# Fitting an antibody Fv to a zinc-ribbon protein from Burkholderiales

An aspartate on an exposed loop is an awkward thing to bind, because an antibody that takes away its water has to supply hydrogen bonds in return. This site, on a zinc-ribbon domain containing protein from Burkholderiales, combined that problem with a patch of aromatic and aliphatic side chains bordered by positive charges.

Target sequence: MSTLIDRTKWSDASRRSSGHYDAQATEYEGIRCQCRKCTRSFVFSAEEQKTTYEVEKRFVWYLPKYCKECIDGD

Starting Fv: VH: EVQLLESGGGLVQPGGSLRLSCAASGFTFKKSAMSWVRQAPGKGLEWVSAISQLGGNIYYADSVKGRFTISRDNSKNTLYLQMNSLRAEDTAVYYCAKDTFRLRILDFWGQGTLVTVSS VL: DIVMTQSPDSLAVSLGERATINCKSSQSLYFEYNDDNALAWYQQKPGQPPKLLIYWADLRASGVPDRFSGSGSGTDFTLTISSLQAEDVAVYYCQQSLTRPYTFGQGTKVEIK

The two are predicted to dock like this:
């Protein structure tokens, strides 16, 4: 699965925003997050980011608050 | 172990220039944004400038915009701050800090280098 | 710019007692995209650089002892040291990271009584 950033598939709001990804970056990179429920560290993977920002069109500053084991109710 | 070591501070006259360096080790430098933060003697902390991982995004505090230039050399794991047109109010200890832009935190700081601007 | 105001400016606390530091921002620090507050706390011991303690108002950074906790939301935030130790003598700074330029409070000096 490609982890290349396709900024043309970001939401309009995400394309207008700045400061979250380096403007010259070509690939998503996993980021270590802390779960708000269990406090354990987890990774928001490059693949998950691509789906989240390019397919689901979530705003590019979005980061998950919970690990998969501790997902908050929908 | 993350280590950040600033150098290049010293005494300079108003209107002069200095170039600060920050040598980084213990993490993948090219994957991390970096910031400069300063602290005037006996005073609090003031954020000065930040640069993203590849230099695609650069930010300055209004107090230094147009006079200071942040840069990085990822092949040397080194962060720079070129300071021109120095003023007395630029006198401070200058820290480099590892800046996690996505989390908006400054999670590791160097020991600092003192810049003194006086006649 | 977002102004950060701490209180008190200095605080003397007996060993083992609770220390409480307040921080107020001139604007809400609520970051809707993550439903959190863009507020961090730093410790600066004499002769040392700052060290991150708390981020997003209430998350302890790695290696920070459990006696340090953060709370608050919007414009009002608190750092609590539940049982002050000798090594906790320092100046404590709050910092907003909602918008650039990032800004710090003026600092609160904590001493042993």
């Amino acid at each position: 699965m490609s982890t290349l950033i396709d900024r043309t598939k970001w939401s309009d709001a995400s394309r207008r925003s700045s400061g979250h990804y380096d403007a010259q970056a070509t690939e998503y990179e996993g980021i270590r997050c802390q779960c708000r429920k269990c406090t354990r560290s987890f990774v928001f993977s490059a693949e998950e980011q691509k789906t989240t920002y390019e397919v689901e069109k979530r705003f590019v500053w979005y980061l998950p608050k919970y690990c998969k084991e501790c997902i908050d109710g929908d | 172990e993350v280590q950040l070591l600033e150098s290049g501070g010293g005494l300079v006259q108003p209107g002069g220039s200095l170039r600060l360096s920050c040598a980084a080790s213990g993490f993948t430098f090219k994957k991390s944004a970096m910031s400069w933060v300063r602290q005037a003697p006996g005073k609090g902390l003031e954020w000065v400038s930040a640069i993203s991982q590849l230099g695609g995004n650069i930010y300055y505090a209004d107090s230094v915009k147009g006079r200071f230039t942040i840069s990085r050399d990822n092949s040397k794991n080194t962060l720079y701050l070129q300071m021109n047109s120095l003023r007395a109010e630029d006198t401070a200890v200058y820290y480099c800090a590892k800046d996690t832009f996505r989390l908006r935190i400054l999670d590791f700081w160097g020991q600092g280098t003192l810049v003194t601007v006086s006649s | 710019d977002i102004v950060m105001t701490q209180s008190p400016d200095s605080l003397a606390v007996s060993l083992g007692e609770r220390a409480t530091i307040n921080c107020k921002s001139s604007q809400s620090l609520y970051f809707e995209y993550n439903d959190d507050n863009a507020l961090a706390w730093y410790q600066q011991k004499p002769g040392q650089p700052p060290k991150l303690l708390i981020y997003w108002a209430d998350l302890r950074a790695s290696g920070v002892p459990d006696r340090f906790s953060g709370s608050g939301s919007g414009t009002d935030f608190t750092l609590t040291i539940s049982s002050l130790q000798a090594e906790d003598v320092a100046v404590y700074y709050c910092q907003q990271s909602l918008t650039r330029p990032y800004t710090f409070g003026q600092g609160t000096k904590v001493e042993i009584k």

The structures and binding outcomes here were all estimated by computation, and none was measured. H: and L: mark heavy- and light-chain residues, target residues have no prefix, and numbering runs sequentially along each chain.

In the starting model, CDR-H2 surrounded D22, CDR-H3 lay against H20, Y21, I31 and W61, and the light chain met F59, W61, L63, K65 and R36. In each round, a script mutated the best design so far, called the parent.

## Round 1: H:Y59F

With the parent as the baseline, H:Y59F left predicted affinity about level. The CDR-H2 tyrosine had only grazed S18 and G19, and phenylalanine still brushed G19. The hydroxyl therefore seemed dispensable, and the parent was kept.

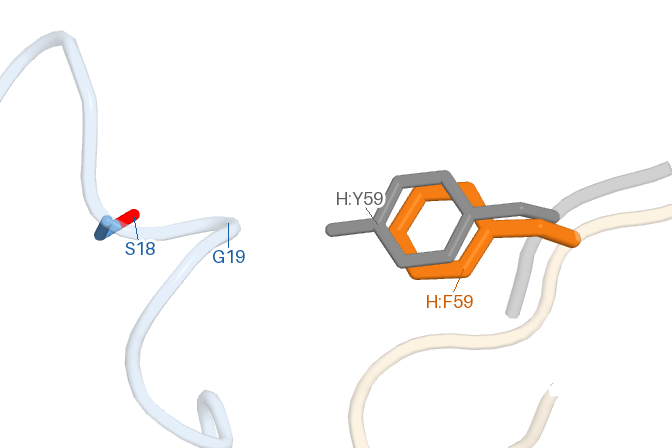
H:Y59F near S18 and G19, with the old side chain in gray, the new one in orange and target residues in blue. Dashes in these pictures mark polar contacts in a single prediction; the text goes by what most predictions agree on, which may be fewer bonds.

## Round 2: H:Y59A

Under H:Y59A, predicted affinity moved downward. Alanine made no consistent contact, and elsewhere H:R102 lost its hydrogen bond to Q49 and L:W56 came off L63, although H:F101 gained packing. Since phenylalanine had been tolerated, the ring probably mattered, perhaps as a support for neighboring loops. H:Y59 stayed.

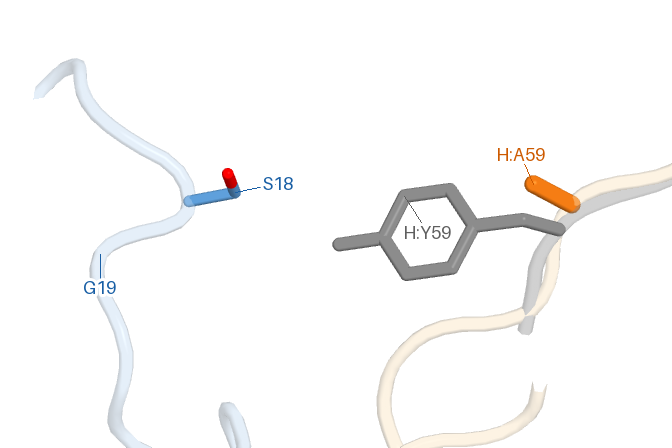
H:Y59A, shown with S18 and G19.

## Round 3: L:Y33D

The L:Y33D variant's affinity was estimated to be close to the parent's. Tyrosine in CDR-L1 had packed against the target's F59, and aspartate did too. That contact apparently did not require an aromatic partner, but the mutation offered no gain and was dropped.

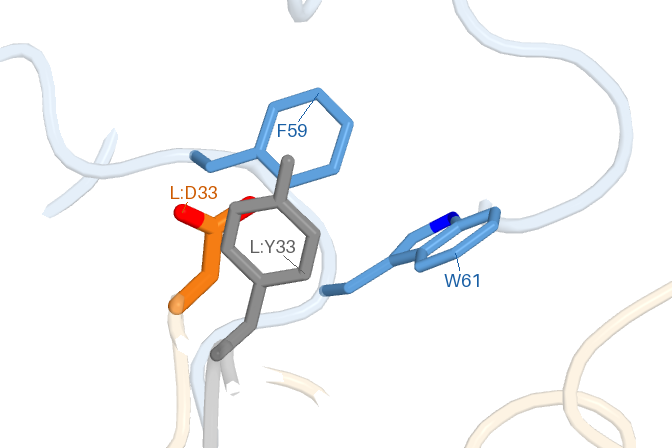
L:Y33D beside the target's F59 and W61.

## Round 4: H:G56N and H:N57H

Owing to H:G56N and H:N57H together, the complex was predicted to weaken sharply. In the parent, the H:G56 backbone had hydrogen-bonded to D22, and H:N57 to the backbone of A23. The variant could not be placed reliably on the target, so its contacts were unknown. Glycine allows backbone angles that most residues resist, and a distorted CDR-H2 turn was plausible, but the blame could not be divided. Both mutations were discarded.

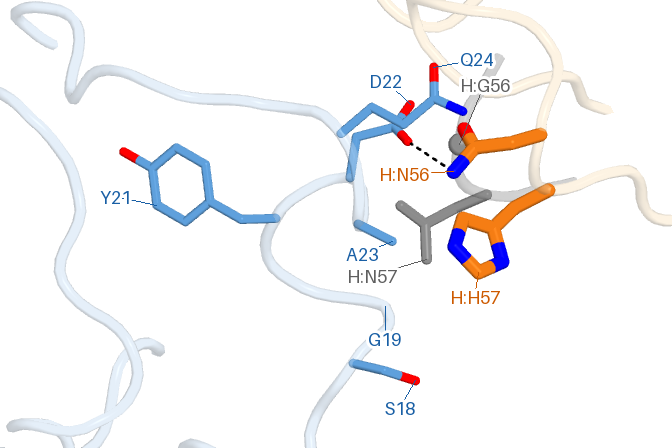
H:G56N and H:N57H by the target loop that includes Y21, D22, A23 and Q24.

## Round 5: H:F101Y

With H:F101Y in place, predicted binding stayed level. The CDR-H3 phenylalanine had only skimmed G19 and W61, whereas tyrosine packed on G19 and H20 and hydrogen-bonded to the backbone of H20 and to D22. Meanwhile, H:R102 stopped packing on H20. The new bonds may only have repaid the cost of taking the hydroxyl out of water, and the parent stood.

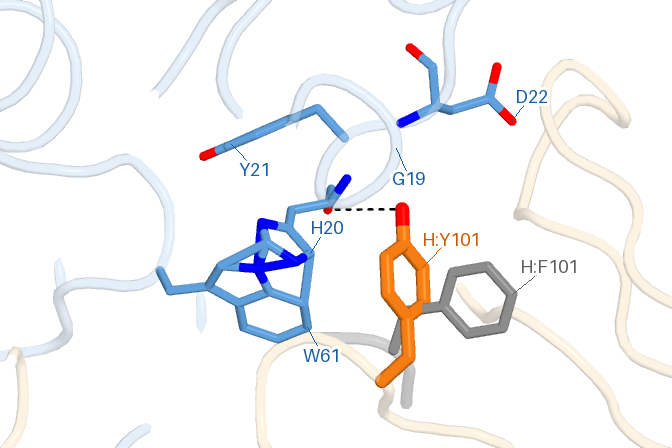
H:F101Y with G19, H20, Y21, D22 and W61.

## Round 6: H:F101Y and H:L103W

With H:F101Y and H:L103W, the modelled hold on the target was essentially unchanged. This time H:Y101 hardly reached H20. H:L103 had packed on I31, while tryptophan lay against L63 instead, and H:R102 lost its hydrogen bonds to Y21 and Q49. The pair seemed to trade one set of contacts for another and was not kept.

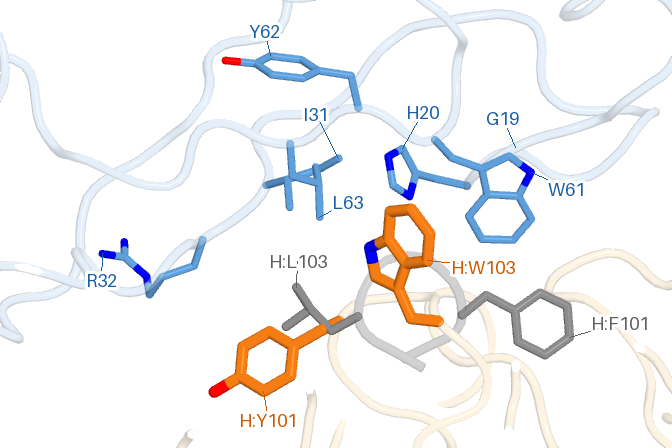
H:L103W and H:F101Y among target residues including H20, I31, W61 and L63.

## Round 7: L:N34D

Relative to the parent, L:N34D lowered predicted affinity. The CDR-L1 asparagine had packed on L63 and hydrogen-bonded to its backbone, whereas aspartate only bonded to K65 through its own main chain. An amide can donate a hydrogen bond and a carboxylate cannot, which likely explained the loss. CDR-H3 also gave up contacts with Y21, Q49 and I31, and a new salt bridge from H:K31 to E29 did not make up the difference. The asparagine was retained.

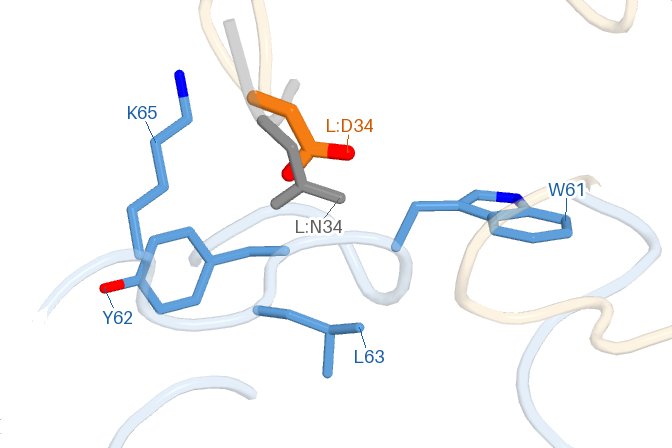
L:N34D alongside W61, Y62, L63 and K65.

## Round 8: L:F31G and L:D58G

Under L:F31G and L:D58G, computed affinity hardly moved. L:F31 had packed on W61, L:D58 in CDR-L2 had formed a salt bridge with R36, and neither glycine kept a stable contact. The contacts did not explain this tolerance, though L:D36 still paired with R36 and H:R104 still covered W61. The parent carried on.

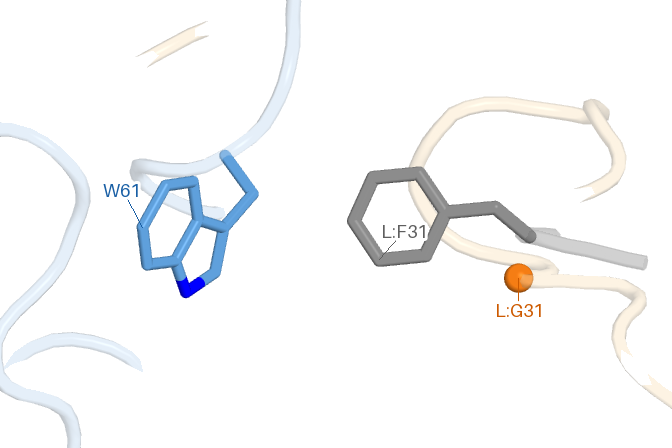
L:F31G next to W61.

## Round 9: L:F31W

The affinity of L:F31W was estimated to be similar to the parent's. Tryptophan packed on W61 just as phenylalanine had. Together with the preceding glycine variant, this suggested that side-chain size mattered little here, and the mutation was set aside.

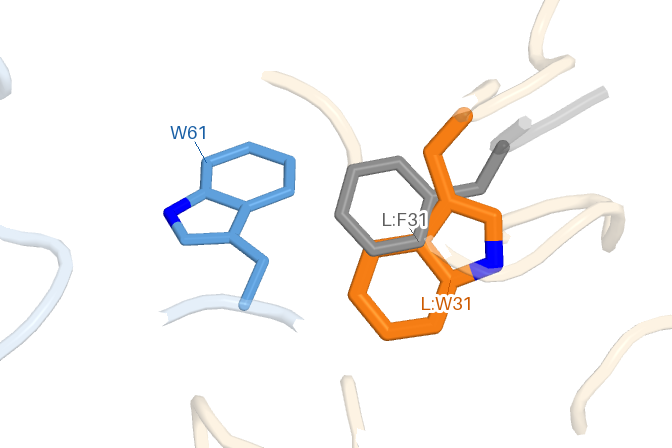
L:F31W against W61.

## Round 10: H:R102L and L:W56Y

With H:R102L and L:W56Y, the complex was predicted to remain about as stable as before. Arginine had packed on H20, Y21 and I31 and hydrogen-bonded to Y21, Q49 and Y53. Leucine lost those bonds but packed on H20, I31 and L63. In CDR-L2, L:W56 had rested on L63, while tyrosine only grazed R36. Leucine may have compensated by covering the vacated hydrophobic surface, but neither mutation was tested alone or adopted.

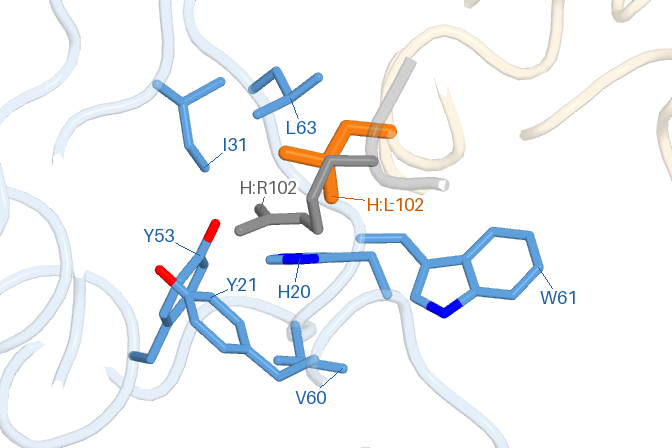
H:R102L amid target residues including H20, Y21, I31, Y53 and L63.

## Round 11: H:G55T

With H:G55T in place, predicted binding fell steeply. The glycine backbone had hydrogen-bonded to D22, and the variant gave no trustworthy bound arrangement. Threonine is branched close to the main chain and suits tight glycine turns poorly, so it probably disrupted the loop around D22. The glycine stayed.

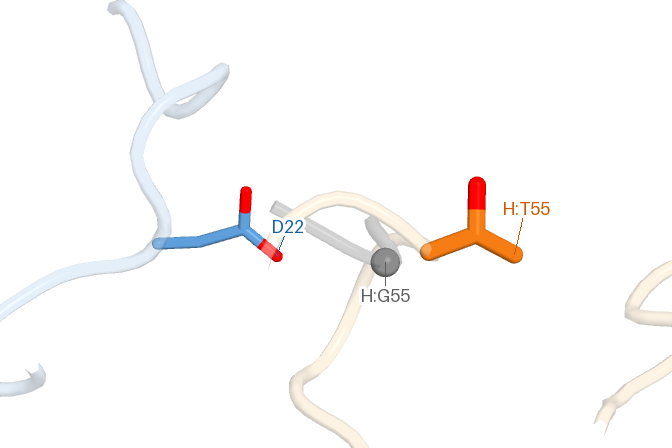
H:G55T beside D22.

## Round 12: H:S52Y

With H:S52Y, the predicted hold on the target tightened. The CDR-H2 serine had contacted only D22, through packing and a hydrogen bond. Tyrosine gave up that bond but packed along G19, Y21 and D22 and hydrogen-bonded to the G19 backbone. H:Q53, H:L54 and H:F101 also gained packing, while H:R102 left H20 and the L:D36 salt bridge to R36 lapsed. The ring likely helped by covering loop surface beyond serine's reach, and this variant became the parent.

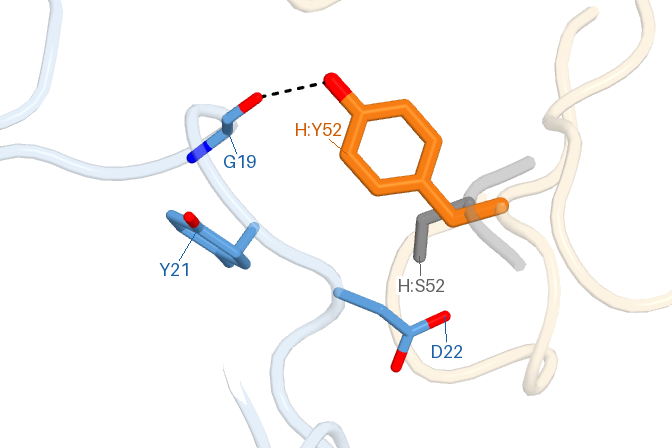
H:S52Y with G19, Y21 and D22.

## Round 13: H:L54N

Against this new parent, H:L54N greatly lowered predicted affinity. Leucine had packed on D22, Q24 and A25. Asparagine kept the backbone hydrogen bond to D22 but none of the packing, and H:G55 lost its own bond to D22. The leucine probably shielded and steadied this network in a way that a polar amide could not, so it was retained.

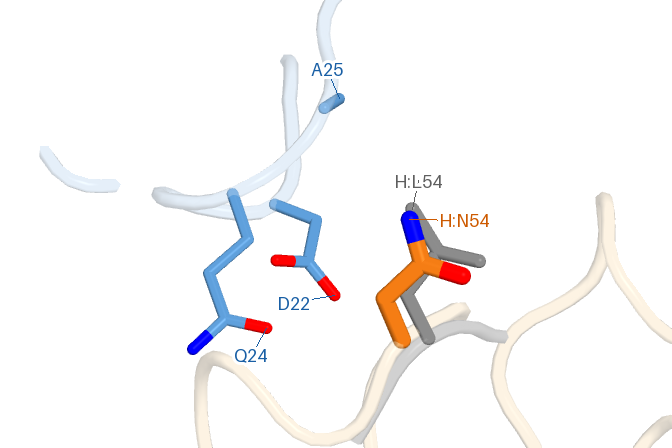
H:L54N near D22, Q24 and A25.

## Round 14: L:L98Y

Under L:L98Y, predicted affinity moved upward. Neither side chain at this CDR-L3 position made lasting contact with the target, and the only contact change was that H:Q53 stopped packing on D22. The contacts did not explain the gain, although an indirect effect on loop support was possible. The mutation joined H:S52Y in the parent.

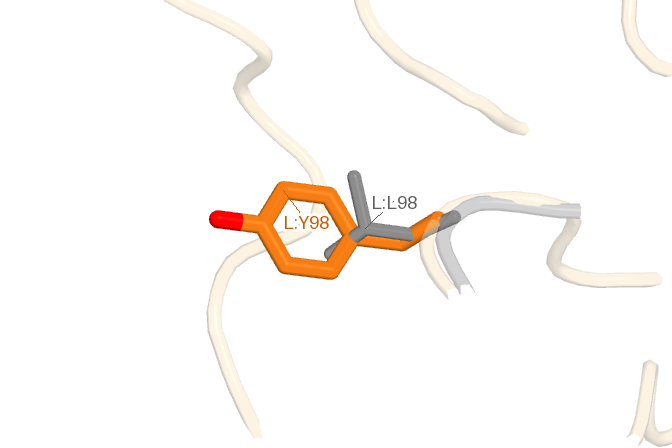
L:L98Y, with no target residue close enough to draw.

## Round 15: H:N57W

The H:N57W variant's affinity was estimated to be far below the parent's. Tryptophan packed on S18, D22 and A23 but lacked the asparagine's hydrogen bond to the A23 backbone. H:Y52 shifted from packing on G19 toward S18 and H20, H:L54 left A25, and H:F101 left Y21. A ring here probably crowded the loop, which would also fit the histidine variant in round 4. The mutation was discarded.

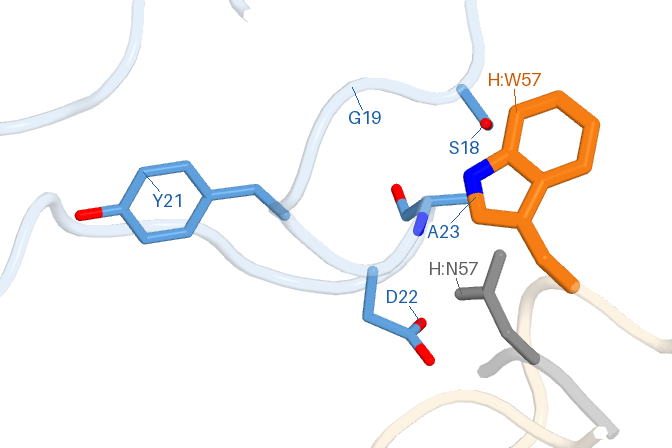
H:N57W by the target loop that includes S18, D22 and A23.

## Round 16: H:T100R and L:R60K

Owing to H:T100R and L:R60K together, the complex was predicted to strengthen. The CDR-H3 threonine had made no persistent contact, whereas arginine reached the backbone of R32 with a hydrogen bond. In CDR-L2, lysine preserved the main-chain bond to Q34 that L:R60 had made. The new bond to the target's strand was a plausible cause, but neither mutation was isolated. Both were carried forward.

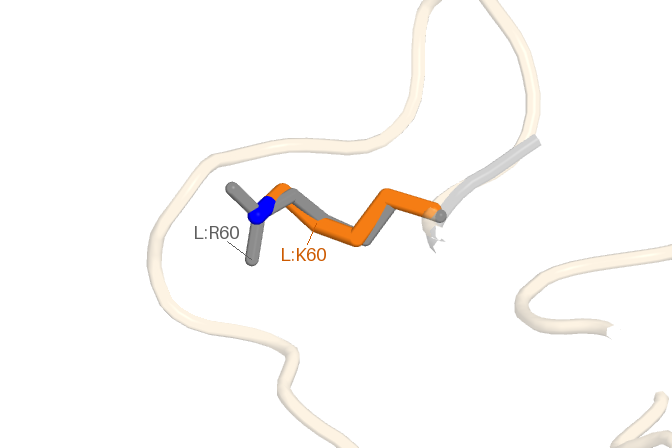
L:R60K, with no target residue near enough to be shown.

## The resulting design

The best design carried H:S52Y, H:T100R, L:L98Y and L:R60K. Its interface was modelled with confidence, and it was predicted to bind far better than the starting Fv.

Final Fv: VH: EVQLLESGGGLVQPGGSLRLSCAASGFTFKKSAMSWVRQAPGKGLEWVSAIYQLGGNIYYADSVKGRFTISRDNSKNTLYLQMNSLRAEDTAVYYCAKDRFRLRILDFWGQGTLVTVSS VL: DIVMTQSPDSLAVSLGERATINCKSSQSLYFEYNDDNALAWYQQKPGQPPKLLIYWADLKASGVPDRFSGSGSGTDFTLTISSLQAEDVAVYYCQQSYTRPYTFGQGTKVEIK

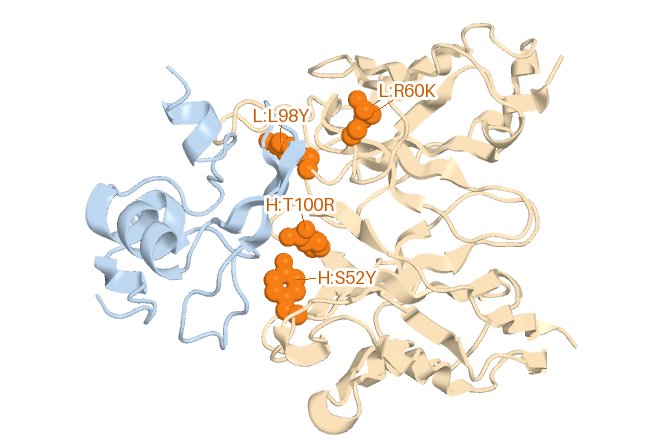
The whole final complex, with the target in pale blue, the binder in pale orange and side chains that differ from the start as orange spheres.

## What the predictions favored at this site

Above all, the predictions favored an intact CDR-H2 turn, with the backbone from H:Q53 through H:G56 hydrogen-bonded to D22. The preferred side chains were leucine at H:54 to cover Q24 and A25, glycine at H:55, and a compact amide at H:57 for the A23 backbone. Glycine at H:56 was the safe choice, though it was never changed alone. Around the turn, tyrosine was favored at H:52 and an aromatic ring at H:59.

Elsewhere, the models favored asparagine at L:34 for the L63 backbone, tyrosine at L:98 for unclear reasons, and arginine at H:100 paired with lysine at L:60. Positions L:31, L:33 and H:101 through H:103 tolerated the substitutions tried, some only tested in pairs, without predicted gain.

The changes to avoid were a polar replacement at H:54, branching at H:55, bulk at H:57, truncation at H:59 and a negative charge at L:34. Extra contacts were not enough in themselves, and the predictions favored adding them while leaving the turn around D22 undisturbed.